The target is a rhodanese-like domain-containing protein from Ignavibacteriota.

Target sequence: MHSMGYKNVKDLKWGMCSWNEATSAGWVSNTNMASKGNRGGDMVSTNFPKPAAGELPALSTGSKDGAAILRARVEAVFAGGFTQKIARDGVMDATGDYFIVNYWSTDHYNWKHLNGAVQYTPGATSDLTLDNALKTLPTDKKIVIYCYTGQTSAQTAAYLAVLGYDVYSLLYGVNGIDWDNIPANKFVAETEVHDYPLVQ

Starting minibinder: MKITTEEVKTKNGVFRVIFSSNNDSDDYDDPDTIRLTTVFYRPKNDDGEYGEEEYLFTGPFDYNFSELLKIIDQ

The predicted pose of the binder on its target:
Amino acid sequence: MHSMGYKNVKDLKWGMCSWNEATSAGWVSNTNMASKGNRGGDMVSTNFPKPAAGELPALSTGSKDGAAILRARVEAVFAGGFTQKIARDGVMDATGDYFIVNYWSTDHYNWKHLNGAVQYTPGATSDLTLDNALKTLPTDKKIVIYCYTGQTSAQTAAYLAVLGYDVYSLLYGVNGIDWDNIPANKFVAETEVHDYPLVQ
Amino acid sequence: MKITTEEVKTKNGVFRVIFSSNNDSDDYDDPDTIRLTTVFYRPKNDDGEYGEEEYLFTGPFDYNFSELLKIIDQ
């Protein structure tokens, strides 16, 4: 059995970047708009409404043993490296190929967002819950979810993947698109590494 | 460190979900905040009693995860 724990939480902190200096260099290079190119100008402010509600994804087992389903789905997520990831240009050059989830506040969505992106509110009463708007996510399209850094989007993408959605988290979030003008949670270089214990 | 615990009862058992974070920030995209979820499970036996608690996993899932448990364990 593969370990189902997560030993080094630094990946989570900066959108699935690892803890070593090479990972820090990745964040530095992907937020340097002079070298990477600022694509804030390719974002829009046009509202794209949520689709009509549909069904949840079909789970492969049909099993009534929820622990077995959960264990199998979580193991698959970890075997795939926690979340599927997509680079900025892969989504921005082909926005029509994805259902794009903007996982911010409405105010920041109104500032600007990826072309075609639909706003879903994060937080304790997330739009991505059964009682709210979870069922508006398509089950027959690839989903890209993004936020400021990729941290929340990676955690939420893993949750959606366990439910059976085909979902990608945008590497570096909006920090990798328009670092110069991002309205919140701007990346500042960090060299510190922490290990957090597993809870049994 | 902030720790909260939740029980999620389903048709087939009860999950005990432990959410932990390294600070009290309510900004879910704060790069200094690290969140982990640990899940334990007790299956419901045919006689209606709960079995022994078993560890399932710890992972970087947020609190939306407890909502998922009701969806999965139908």

All structures and binding effects here come from computer prediction, with no laboratory measurement behind them.

## Mutant 1: K11D/F15V/D27Y/L68Y

In the starting binder, our first working design, loop residue K11 has no steady target contact. Strand residue F15 rests on target A67 and L70, loop residue D27 hydrogen-bonds to target N185, and helix residue L68 sits against target Y159, V162 and L163.

This variant is predicted to bind far less tightly and is dropped. It yields no reliable pose. Shrinking F15 or crowding position 68 could be responsible, but the four mutations can't be separated.

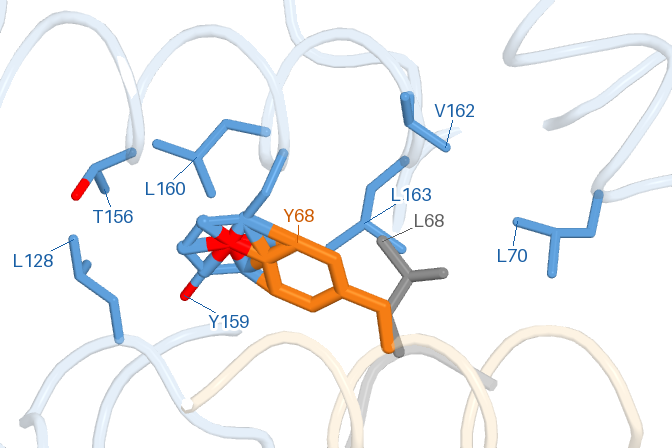
L68Y near target Y159, V162 and L163, with the old side chain gray, the new one orange and target residues blue. Only one of the repeated predictions is pictured each time, with dashes for its possible hydrogen bonds; the discussion ignores those that don't recur across predictions.

## Mutant 2: L68V

Here only binder L68 changes, on that same patch of target Y159, V162 and L163.

The predicted call is better, so L68V enters the working design. Valine keeps those partners, and binder F61 now reaches target Y159 and V162 too. The shorter side chain probably lets its neighbor settle closer.

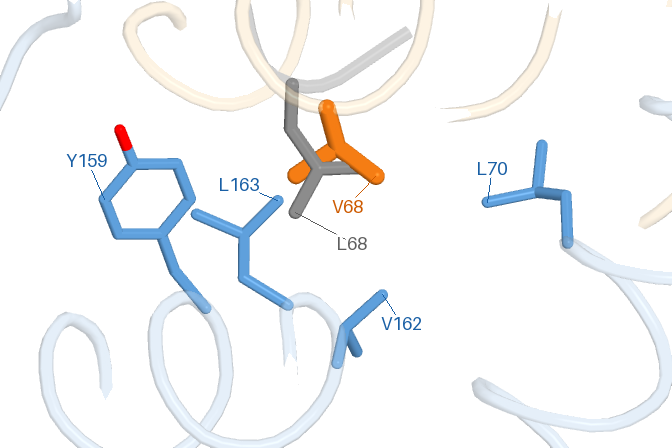
L68V with target L70, Y159, V162 and L163.

## Mutant 3: I34N/N64A/V68L/D73E

Binder loop residue I34 touches target V9. In the binder helix, N64 hydrogen-bonds to the target G123 backbone and touches T129, V68 occupies its hydrophobic patch, and D73 hydrogen-bonds to the target G66 backbone near the like-charged D65.

Relative to the working design, computed affinity falls sharply, and the set is discarded. No dependable pose emerges. The starting binder docked with leucine at 68, so that reversal alone seems an insufficient explanation.

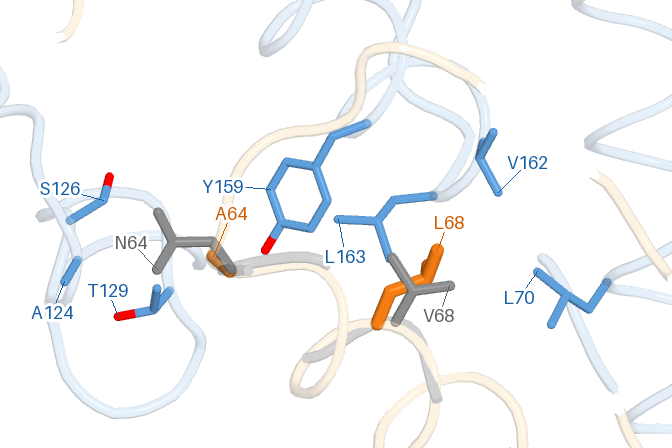
V68L and N64A with target T129, Y159, V162 and L163.

## Mutant 4: L36Q

Binder L36, on the third strand, lies against target V9.

The L36Q variant is expected to bind about as tightly as the working design and isn't kept. Glutamine makes no steady contact, while binder P31 picks up target T149. The V9 contact appears to be worth little.

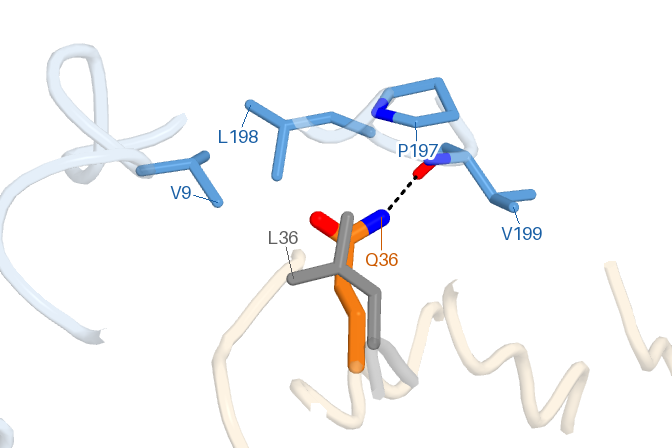
L36Q with target V9, P197, L198 and V199.

## Mutant 5: N45D

Binder N45 sits in a loop with no lasting target contact.

The computed call is no difference, so N45 stays. Aspartate finds no partner either, and binder I34 loses target V9. The new charge is presumably too remote to matter.

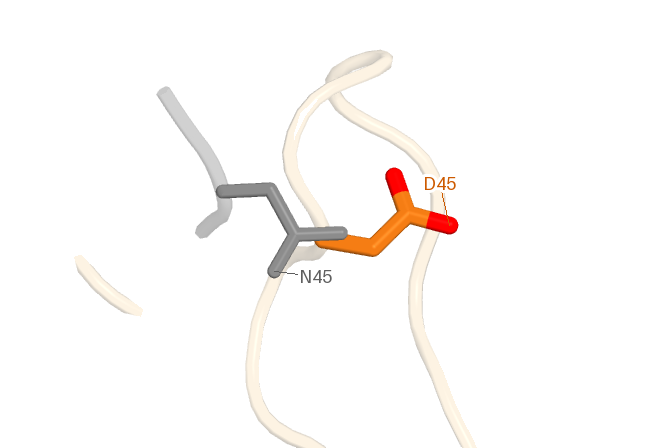
N45D, with no target residue close enough to draw.

## Mutant 6: Y28F/P60A/F61L/E67P

Binder Y28 touches target G123 and makes a backbone hydrogen bond to T152. Loop residue P60 meets target F82 and makes one to Q155, while F61 lies among target F78, F82, A158, Y159 and V162. Helix residue E67 touches target T129 and Y159 and hydrogen-bonds to the L130 backbone.

Modelled affinity is greatly lowered, and nothing carries forward. The pose becomes uncertain. Proline may disrupt the helix, and smaller residues at 60 and 61 may underfill the aromatic patch, though none is tested alone.

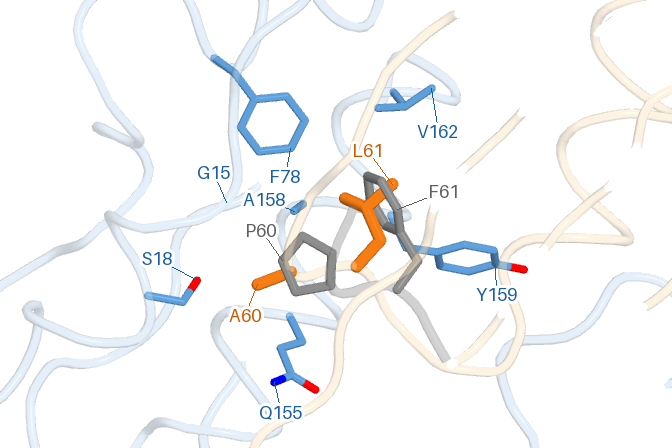
F61L and P60A with target F78, Q155, A158, Y159 and V162.

## Mutant 7: D29L

Binder loop residue D29 lies against target C147, Y148 and T152. It hydrogen-bonds to the Y148 and T152 backbones and the T152 side chain, and its own backbone bonds to target N185.

This variant is predicted to bind more tightly and becomes the working design. Leucine keeps only the N185 bond but nestles among target W104, P122, Y148 and T152, and binder P31 gains a backbone bond to target Q151. Burying a carboxylate means stripping away its water, so this partly aromatic pocket likely suits leucine despite the lost hydrogen bonds.

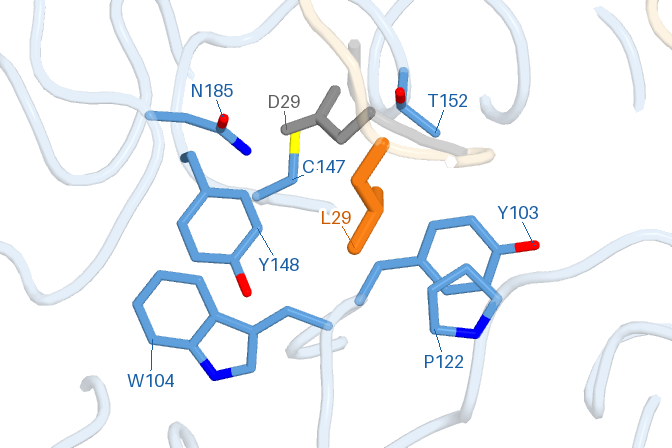
D29L with target W104, P122, C147, Y148, T152 and N185.

## Mutant 8: V39Y/F61L/E67D/D73N

Binder strand residue V39 grazes target L70, and F61 spans the aromatic patch around target F82. E67 and D73 hydrogen-bond to the target backbone at L130 and G66, respectively.

The predicted call is much worse, so the working design stands. Y39 has no steady contact, L61 retains only target F82, and N73 loses its bond, though D67 keeps its own. Binder N64 also lets go of target G123. The diminished contact at 61 is a plausible contributor, but it isn't isolated.

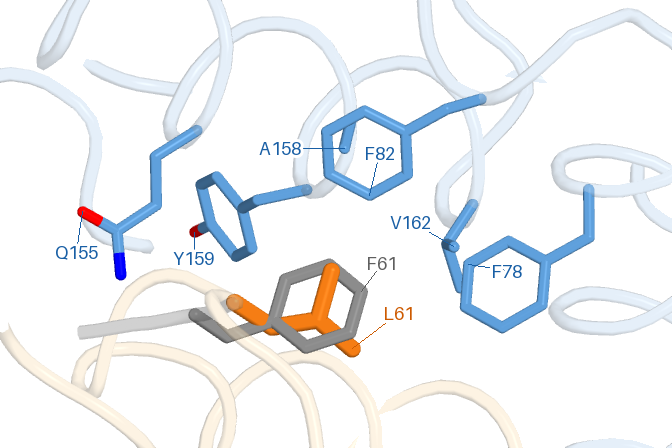
F61L with target F78, F82, A158, Y159 and V162.

## Mutant 9: R35H/L36Q/V39L/L56F

All four positions are on binder strands. R35 brushes target Q155, L36 now has no steady contact, V39 grazes target L70, and L56 only skims target A67, L70 and R71.

Relative to the working design, computed affinity rises, and all four mutations are kept. F56 rests firmly on the residues leucine skimmed, and H35 presses against target Q155, while contacts at 36 and 39 hardly change. Binder N12 and D62 gain hydrogen bonds to target D65 and Q155, respectively, although P60 loses its own to Q155. The larger ring at 56 may cover the target helix better, but the gain belongs to the set.

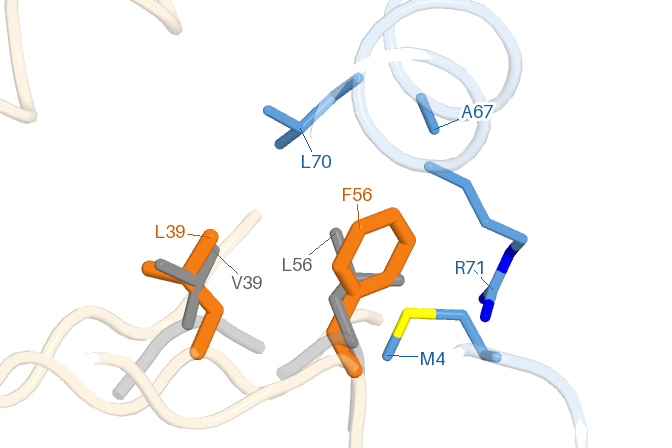
L56F and V39L with target M4, A67, L70 and R71.

## Mutant 10: P31T/Q36R/V68I/I72T

Binder loop residue P31 touches target N185 and makes a backbone hydrogen bond to Q151, while Q36 has no steady partner. In the binder helix, V68 meets target Y159, V162 and L163, and I72 meets target G66, I69 and L70.

This variant is expected to bind less tightly and is set aside. The pose shifts: T31 touches target T149 instead, R36 grazes target M16, and binder L29 and D62 lose target T152 and Q155, respectively. I68 and T72 keep their partners. Losing proline's rigidity, or putting polar threonine on a hydrophobic surface, could contribute.

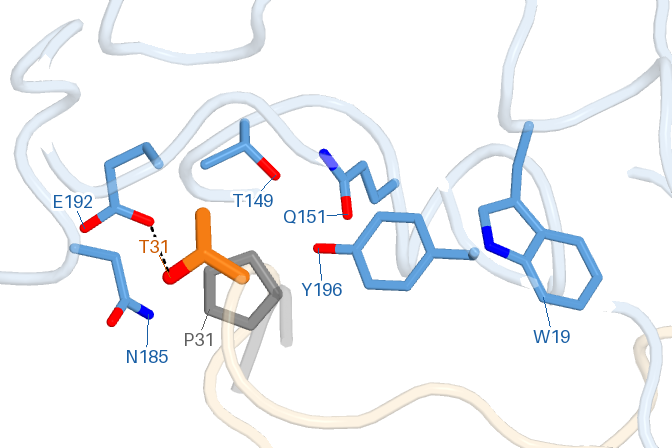
P31T with target T149, Q151 and N185.

## Mutant 11: S66K

Binder S66 is in the helix, with no steady target contact.

The modelled call is better, and S66K joins the working design. Lysine has no steady contact either. Binder N64 gains a hydrogen bond to target S126, while H35 eases away from target Q155. The contacts don't clearly explain the gain, though lysine's greater helix propensity might help.

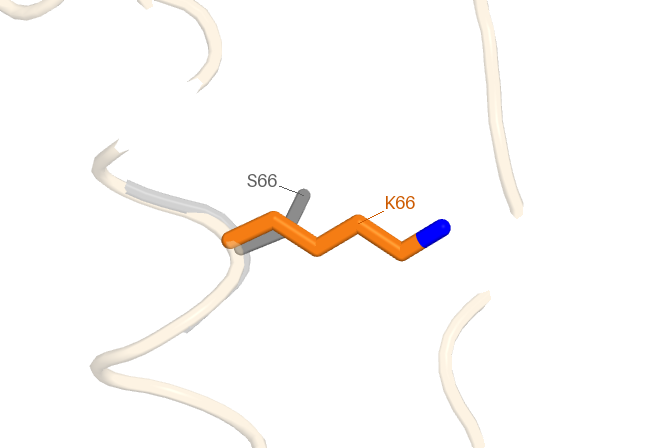
S66K, with no target residue near enough to draw.

## Mutant 12: T33L

Binder loop residue T33 hydrogen-bonds to target Q151 through its backbone.

Predicted affinity is neither raised nor lowered, so threonine stays. Leucine keeps the bond, and binder H35 and F61 regain target Q155 and V162, respectively. A main-chain interaction probably leaves some freedom in the side chain.

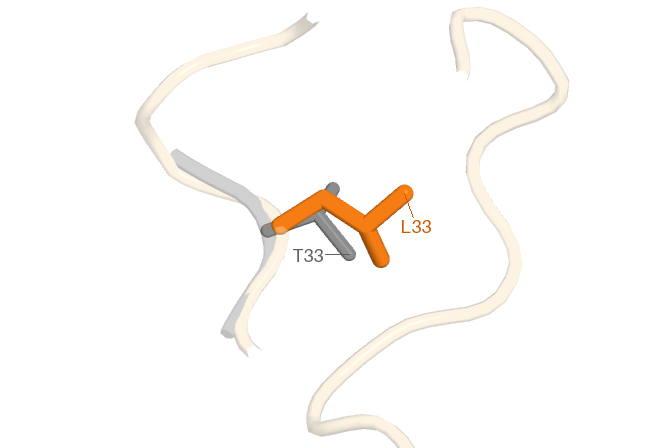
T33L, with no target residue within drawing range.

## Mutant 13: F65Y

Binder helix residue F65 lies against target L70.

The F65Y variant is predicted to bind far less tightly and is dropped. Tyrosine still touches L70, but the pose moves: binder L29 loses target W104 and P122, and Y28 loses target A124. New contacts, including binder F40 with target M4, don't compensate. The added hydroxyl probably fits poorly in a snug, nonpolar space.

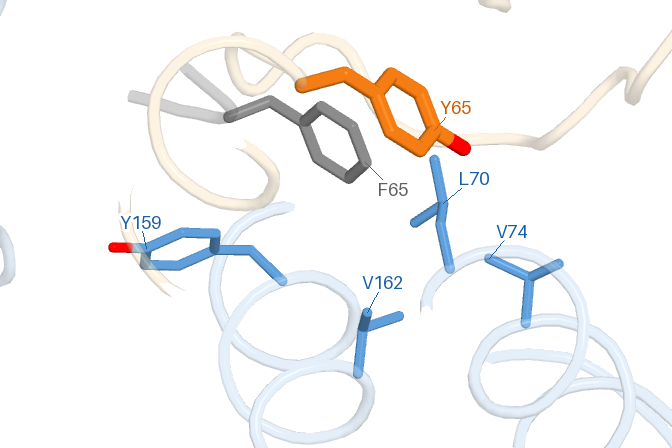
F65Y with target L70, V74, Y159 and V162.

## Mutant 14: Y55L

Binder Y55, on the fourth strand, has no consistent target partner.

The computed call is no difference, and the mutation isn't kept. Leucine merely brushes target M1, suggesting that this position lies outside the important surface.

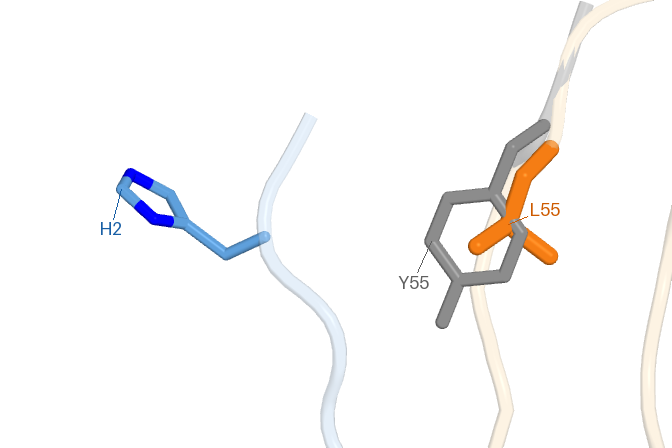
Y55L near target H2.

## Mutant 15: F65M

This mutation replaces the binder F65 ring, which rests on target L70, with a flexible side chain.

Relative to the working design, modelled affinity drops steeply, so F65 stays. Methionine only grazes L70, and binder N64 loses its hydrogen bonds to target G123 and S126. A new salt bridge from binder K70 to target D131 doesn't make up for it. Taken with F65Y, this suggests the site needs phenylalanine's shape as well as its nonpolar character.

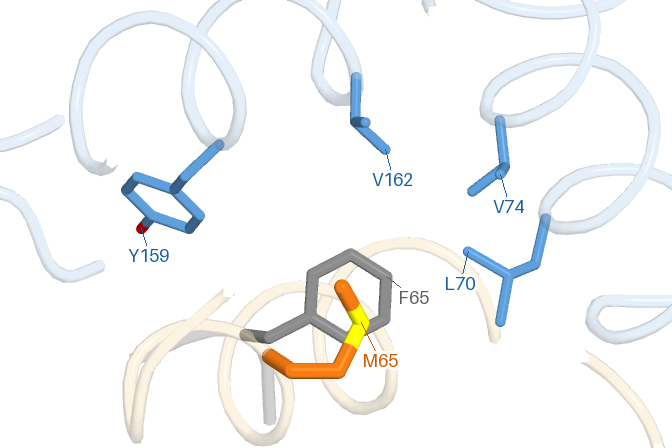
F65M with target L70, V74, Y159 and V162.

## Mutant 16: Y55M

Binder Y55, which lacks a steady target contact, now becomes methionine.

This variant is expected to bind about as tightly, leaving the working design unchanged. Methionine finds no partner, though binder F61 regains target V162. As with leucine, the position seems tolerant.

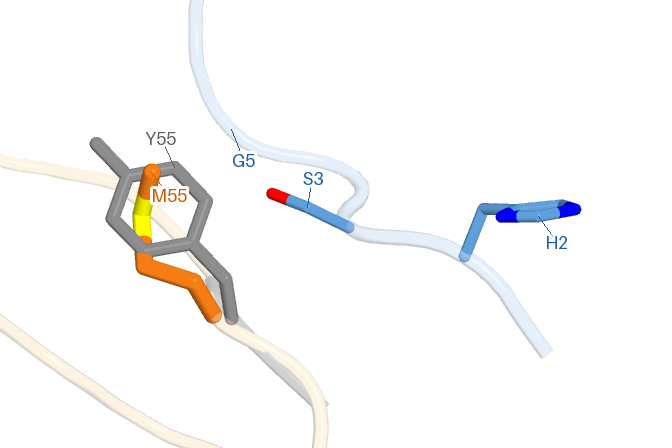
Y55M near target H2, S3 and G5.

## Mutant 17: L29D/H35R/Q36L/F56L

These mutations restore four starting residues. Binder L29 occupies the pocket by target W104, H35 and Q36 graze target Q155 and V9, respectively, and F56 covers target A67, L70 and R71.

The predicted call is worse, and the reversals are discarded. D29 keeps target Y148 and the N185 bond but loses W104, P122 and T152. Binder L56 only skims its patch, R35 makes a backbone bond to target Q155, and L36 has no steady contact. Lost packing at 29 and 56 is a likely reason, consistent with mutants 7 and 9.

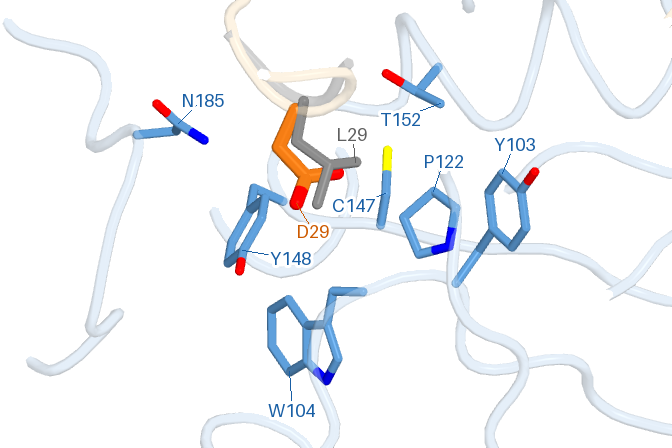
L29D with target W104, P122, Y148, T152 and N185.

## What this target wants

The best design overall is mutant 11, carrying D29L/R35H/L36Q/V39L/L56F/S66K/L68V. It has a confidently modelled interface and is predicted to bind far better than the start.

Final minibinder: MKITTEEVKTKNGVFRVIFSSNNDSDDYLDPDTIHQTTLFYRPKNDDGEYGEEEYFFTGPFDYNFKEVLKIIDQ

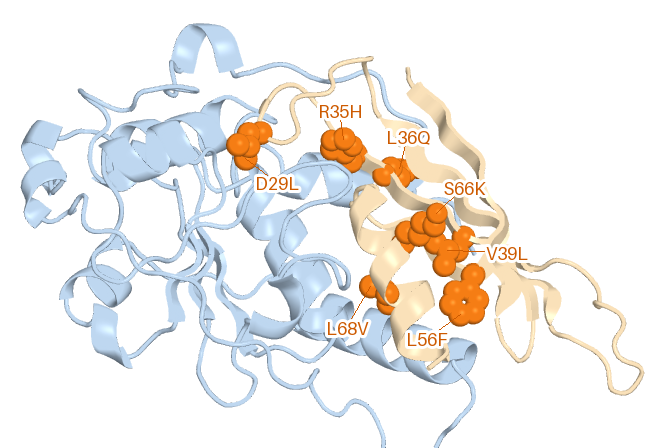
The final complex, with the target pale blue, the binder pale orange and side chains that differ from the start as orange spheres.

The predictions favor well-fitted hydrophobic side chains. Single mutations support leucine at binder 29 in the target W104/P122/Y148 pocket, phenylalanine at 65 against target L70, and compact valine at 68 against target Y159, V162 and L163. Lysine at 66 is also favored, apparently indirectly.

With less direct evidence, they favor keeping binder F15, F56 and I72 around target L70, and P60 and F61 by target F82. Hydrogen bonds from binder Y28, P31, T33, N64 and E67, many involving backbone atoms, complete the modelled interface. Binder positions 33, 36, 45 and 55 tolerate the single substitutions tried.

The predictions argue against aspartate at 29, tyrosine or methionine at 65, and changing several established contact residues at once.